Student: A lone histidine, the site's only aromatic residue, closes a helix on this target, a tautomerase from Bacteroidota.

The target sequence is: MPYIQLEVRNHYPIETKKALAKAIGKAYAEIMEADIRRITVTIRELGDGSIWRCSEDEPWPAAIMMCDIRSGRPESMREELSKALVLLCNTHLELAVNELNIEFTQHSGDEMYHQWLGRLSDDWKPGGN

The starting minibinder is: MSKAERKALVKRAADKTVEMGFIYGDADDILKFVKIVAKIMFNEKELEEFLKFMKEKVKEEFGVDVDVKISVKNYLKEVKKILEKVKEARN

Modelled complex:
């Protein structure tokens, strides 16, 4: 099950977060060829002073997204998804263009319980869930 | 979401697209993800507004009045035209 964890500094209205989660789910489903109903998005509003991008000078406030997904998607799909997610987050949450970093963690399908199959999953294949 | 909130969202998407265009500089690369984002976010009227707001942003930031046709059918062609002008402004 794809899991997208977004960590941001600011607080947002519920309707803003709902609209963003909907857009993230749609982008993921289309680009990664997945069933939208299997996508989970968290939006963690950490608050001022609780998230920083380090530098050689003073650290600066930034955002990070972690995408935990099955292995099998090619690099090009992950890159396309990342760029779409950056635009979506910057648009909905008013982030600066360079504010959001995106990380992927990939795992074999057998590290995931597939609720609809009632078993551990397989790696992703074109046309698969 | 109210009509005013939707319009503000469309404008923000346009502004961010122009900003990303200036930073990355590759219009074709940007078009790939703009196509997907616009498809999932906007109806036809909002796509027209998105294009108008992109034109306005480029004029405001770079003083360039890009000659675009407001067209849902040729939407990506017109977005590309704007992004090429943004690329030129980088230089």

How does the binder meet that histidine?

Tutor: Binder Leu9, on helix 1, and Met41, on helix 2, both rest against target His92. The site is mostly helical, with a loop running from target Glu94 to Asn98. All structures and outcomes here are a model's computed estimates, not measurements.

Student: Each trial mutates the binder's running best. Is predicted binding worse or better with Ile30 to Met?

Tutor: Much better, and it is carried forward. Neither side chain at this helix 2 position steadily touches the target. Elsewhere, binder Arg12 gains packing on target Thr91, while binder Met20 and Ile36 lose target Val97 and Glu80, respectively. These shifts don't explain so large a gain.

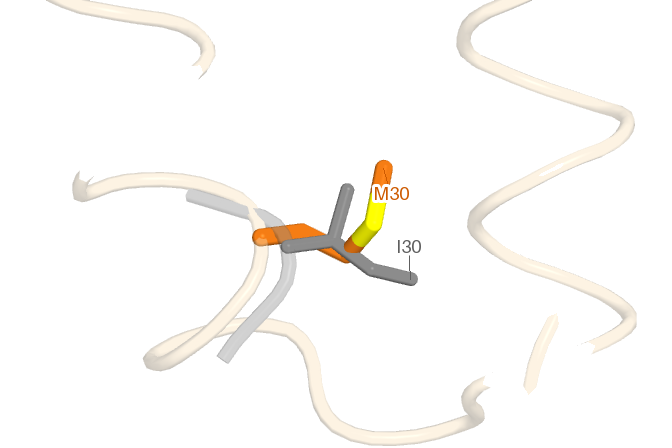
Binder Ile30 to Met, with the old side chain gray and the new orange; target residues, blue in close-ups, are too distant to appear. These views use one predicted model apiece and draw its polar contacts as dashes; the text goes by what most predictions agree on, which may be fewer bonds.

Student: Is Lys73 to Glu predicted to be harmful or helpful?

Tutor: Neither, apparently, so Lys stays. This loop position has no lasting target contact with either charge, which probably explains the indifference.

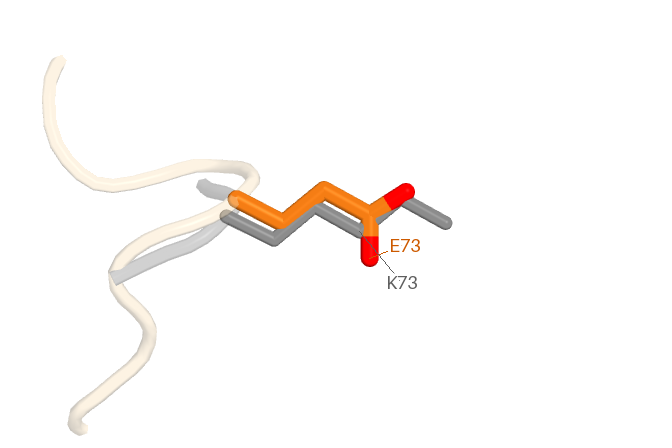
Binder Lys73 to Glu, with no target residue near enough to draw.

Student: How does Ile40 to Phe fare against the running best in the predictions?

Tutor: It fares far worse. From helix 2, Ile lies against target Ala23, Lys26 and Ala27. Phe keeps Lys26 and reaches Glu30 but leaves both alanines, and helix 1 loses some packing too. The small alanines presumably form a shallow seat that cannot accommodate a rigid ring.

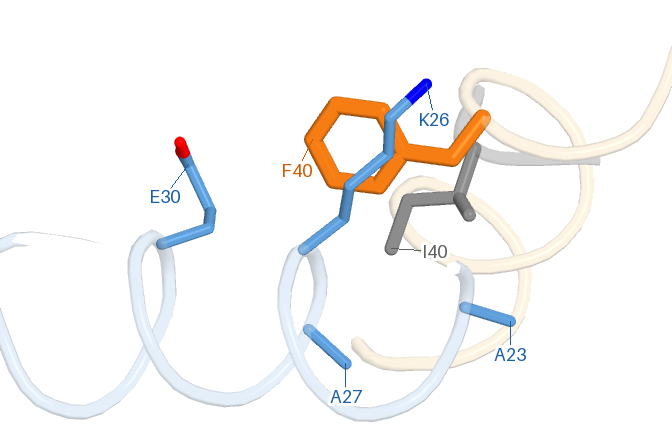
Binder Ile40 to Phe, with target Ala23, Lys26, Ala27 and Glu30.

Student: Would you label Ile36 to Thr a predicted gain, loss or neutral?

Tutor: Neutral, so Ile stays. On helix 2, it touches target Glu30 and Ile31. Thr holds on to Ile31, while binder Lys39 picks up packing on Glu30. A smaller side chain with similar branching seems sufficient.

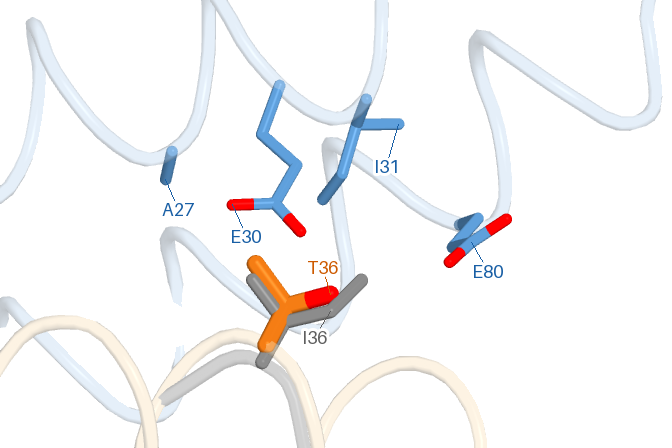
Binder Ile36 to Thr, with target Ala27, Glu30, Ile31 and Glu80.

Student: Is the Asp29 to Leu variant expected to bind worse?

Tutor: Yes, worse. This helix 2 Asp forms a salt bridge with target Lys83, which Leu only grazes. Binder Phe33 also loses target Ala84 and Leu87, and binder Ile40 loses target Ala23. A greasy side chain may be a poor neighbor for the lysine's charge.

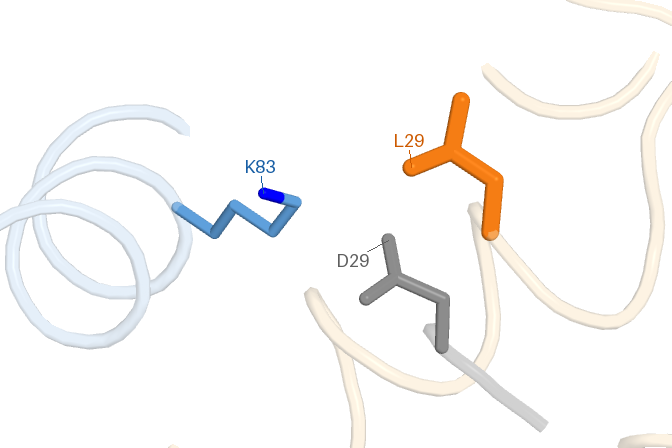
Binder Asp29 to Leu, with target Lys83.

Student: Does Ile40 to Tyr show enhanced predicted affinity over the running best?

Tutor: No, greatly diminished. The model finds no trustworthy placement, so I can't say what replaces Ile's contacts with target Ala23, Lys26 and Ala27. Taken with Phe, this suggests aromatic rings are too bulky here.

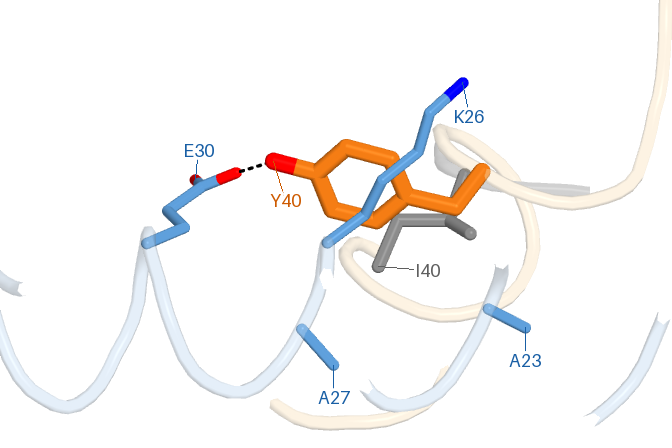
Binder Ile40 to Tyr, with target Ala23, Lys26, Ala27 and Glu30.

Student: Is modelled binding worse or better with Arg12 to His?

Tutor: Far worse. From helix 1, Arg packs against target Thr91 and Glu94, hydrogen-bonds to the Thr91 backbone and forms a salt bridge with Glu94. The variant's pose is too uncertain to read, but His, shorter and mostly uncharged, probably cannot supply that combination.

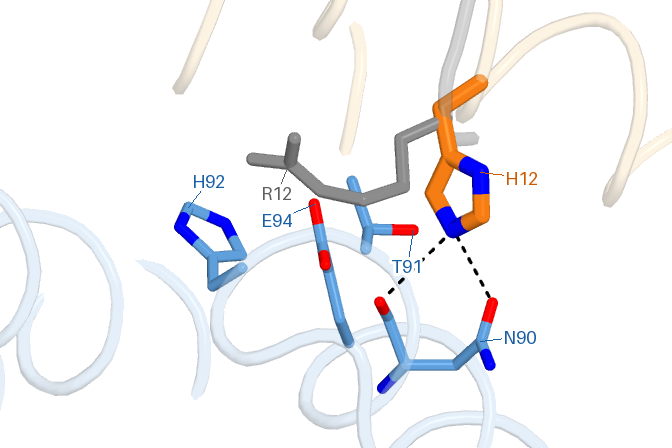
Binder Arg12 to His, with target Asn90, Thr91, His92 and Glu94.

Student: Is Lys7 to Glu harmful or helpful in the model?

Tutor: Neither, apparently, and Lys stays. Although it belongs to helix 1, neither version engages the target consistently, so its charge seems to matter little.

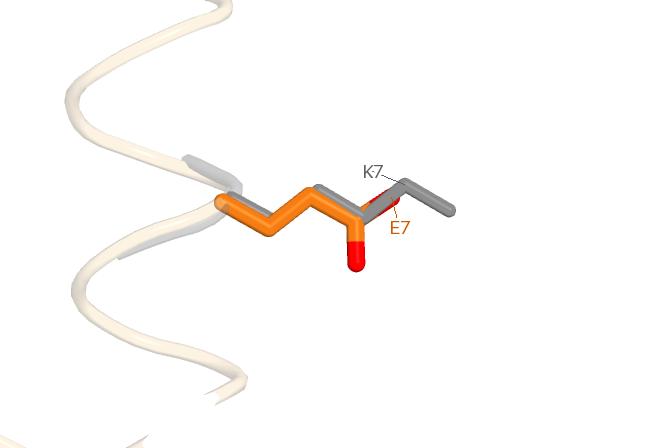
Binder Lys7 to Glu, with no target residue within drawing range.

Student: How is Phe33 to Val predicted to fare?

Tutor: It fares better and joins Met30 in the running best. Phe, on helix 2, covers target Lys83, Ala84 and Leu87; Val retains Lys83 and Leu87. Meanwhile, binder Ile36 gains packing on target Glu80, and binder Lys39 on target Glu30. A compact hydrophobic group may let the helix settle more comfortably.

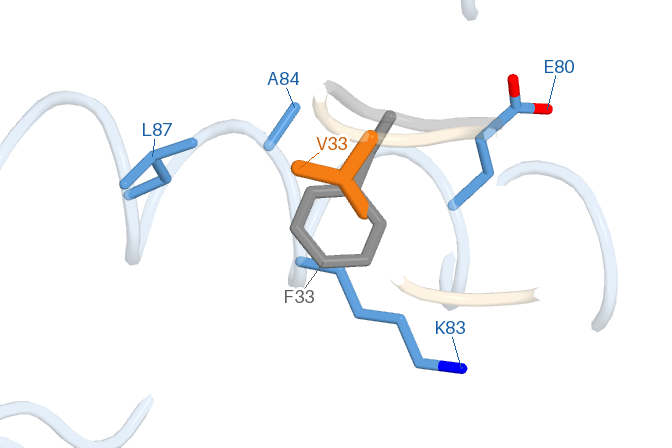
Binder Phe33 to Val, with target Glu80, Lys83, Ala84 and Leu87.

Student: Is Thr17 to Ser a gain, a loss or neutral for computed binding?

Tutor: Neutral, and Thr remains. Both merely brush target Leu87 from helix 1, so the deleted methyl group probably contributes little.

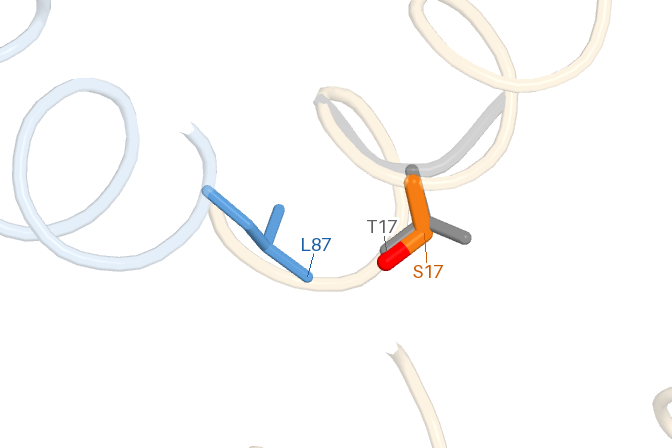
Binder Thr17 to Ser, with target Leu87.

Student: Is Met20 to Lys going to bind worse, by prediction?

Tutor: Yes, much worse. Met extends from helix 1 onto target Val86 and Leu87. Lys abandons both and touches target Val97 instead. It is similarly long and flexible, but its charged tip likely resists burial against that hydrophobic patch.

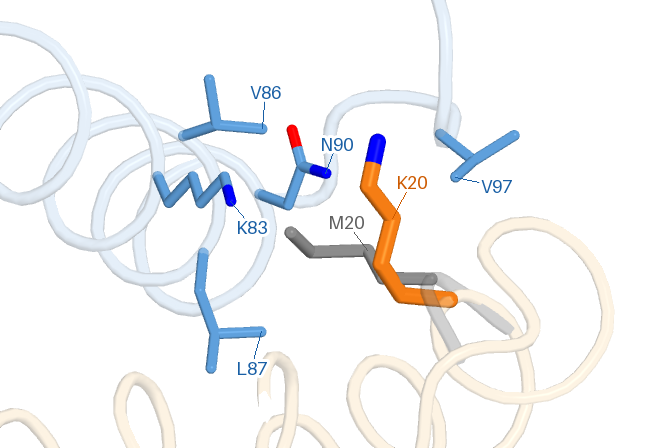
Binder Met20 to Lys, with target Lys83, Val86, Leu87, Asn90 and Val97.

Student: Does Val33 to Asp enhance the expected affinity?

Tutor: No, it is sharply diminished. Val sits against target Lys83 and Leu87, whereas the Asp variant has no reliable pose. A nearby lysine might seem inviting to an acid, but Phe and Val suggest this spot uses its hydrocarbon stem, along with the leucine. Burying a carboxylate there is probably costly.

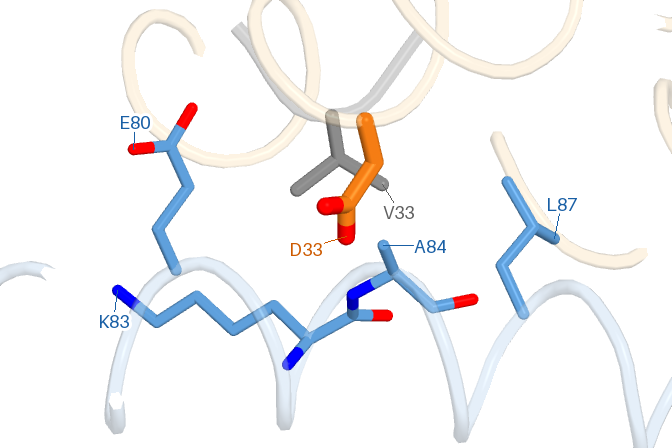
Binder Val33 to Asp, overlaid on the earlier design's pose, with target Glu80, Lys83, Ala84 and Leu87.

Student: Does the predicted binding get worse or better with Lys16 to Glu?

Tutor: Worse. This helix 1 Lys leans on target Asn90 and hydrogen-bonds to the backbone of target Leu95. Glu touches Leu87 and Asn90 and hydrogen-bonds to Asn90, but loses the Leu95 link. Lys can donate to a backbone carbonyl and Glu cannot, so the new bond may be a poor substitute.

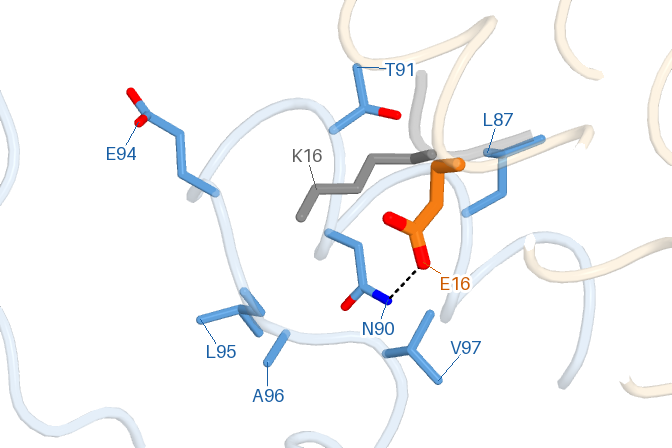
Binder Lys16 to Glu, with target Leu87, Asn90, Thr91 and the Glu94 to Val97 loop segment.

Student: Is Gly21 to Val expected to be harmful or helpful?

Tutor: Helpful, apparently, and it is carried forward. Neither residue has a stable target contact from this helix 1 position. However, binder Asp26, in a loop, gains a salt bridge to target Lys83. Binder Asp29 now packs on that lysine, though it also nears the like-charged target Glu79, and helix 2 loses some packing elsewhere. Replacing flexible Gly may reposition the loop, an indirect effect.

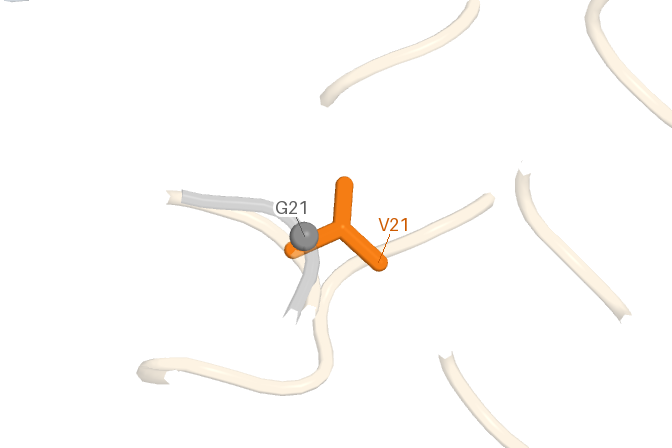
Binder Gly21 to Val, with no target residue close enough to show.

Student: How does Ile36 to Phe compare with the running best in the model?

Tutor: It fares worse. Phe keeps Ile's contacts with target Glu30 and Ile31 and adds Ala27, but the salt bridge from binder Asp26 to target Lys83 disappears. Since the smaller Thr is tolerated, the ring's bulk may be nudging the binder out of position.

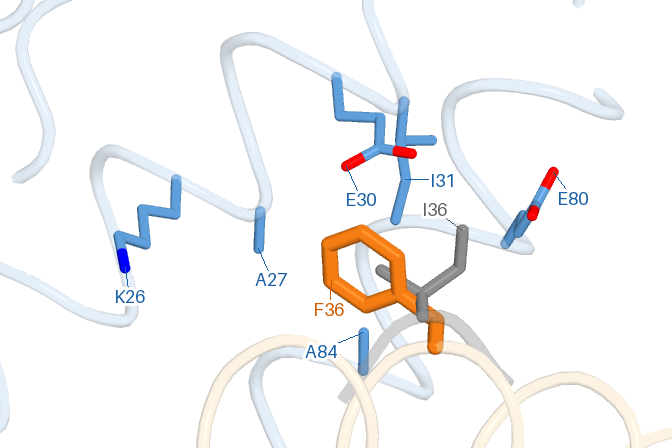
Binder Ile36 to Phe, with target Lys26, Ala27, Glu30, Ile31, Glu80 and Ala84.

Student: What predicted label does Asp29 to Glu get: gain, loss or neutral?

Tutor: Neutral, so Asp stays. Glu still packs on target Lys83, losing both the salt bridge and the unfavorable closeness to target Glu79, while binder Val33 loses target Leu87. These effects may cancel. Leu's earlier loss could therefore reflect lost polarity or packing as much as the bridge itself.

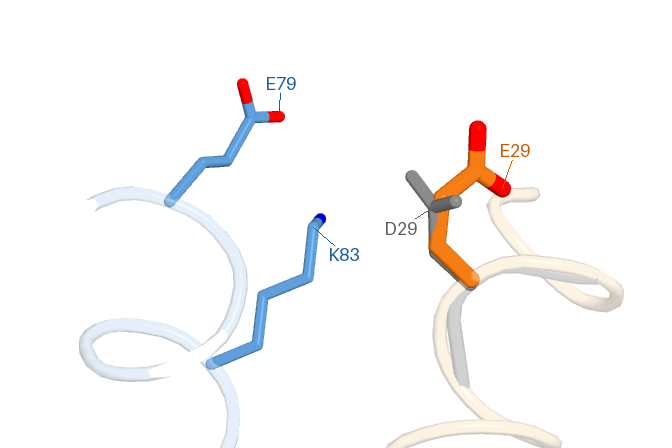
Binder Asp29 to Glu, with target Glu79 and Lys83.

Student: Which design is best overall?

Tutor: The one carrying Ile30 to Met, Phe33 to Val and Gly21 to Val. It is predicted to bind far better than the start, with a confidently modelled interface.

Its sequence is: MSKAERKALVKRAADKTVEMVFIYGDADDMLKVVKIVAKIMFNEKELEEFLKFMKEKVKEEFGVDVDVKISVKNYLKEVKKILEKVKEARN

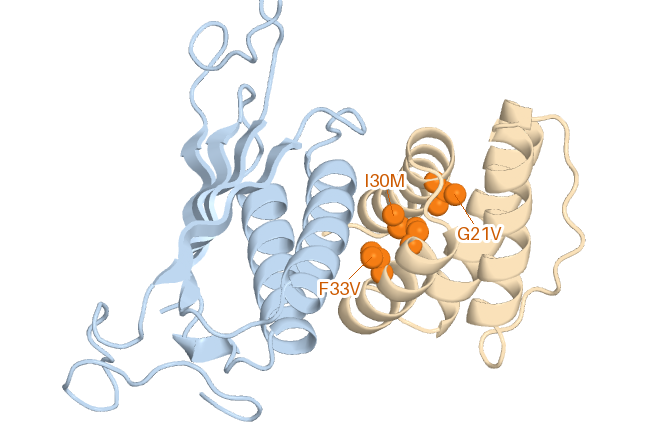
The final complex, with the target pale blue, the binder pale orange and the side chains that differ from the start as orange spheres.

Student: What does this target want from a binder?

Tutor: The predictions favor hydrophobic side chains of modest bulk. Binder Met20 and Val33 cover the patch around target Leu87, Ile40 fits against target Ala23 and Ala27, and Ile or Thr at binder position 36 meets target Ile31. Binder Leu9, Val37 and Met41 extend the packing over target Leu88 and His92, though no trial tests them.

Around that core, the predictions favor long hydrogen-bond donors, binder Arg12 and Lys16, reaching the backbone of target Thr91 and Leu95, and acids at binder positions 26 and 29 near target Lys83. Binder Met30 and Val21 appear to help without steadily touching the target.

They disfavor aromatic rings at binder positions 33, 36 and 40, Lys at 20, Asp at 33, Leu at 29, and trading those long donors for His at 12 or Glu at 16.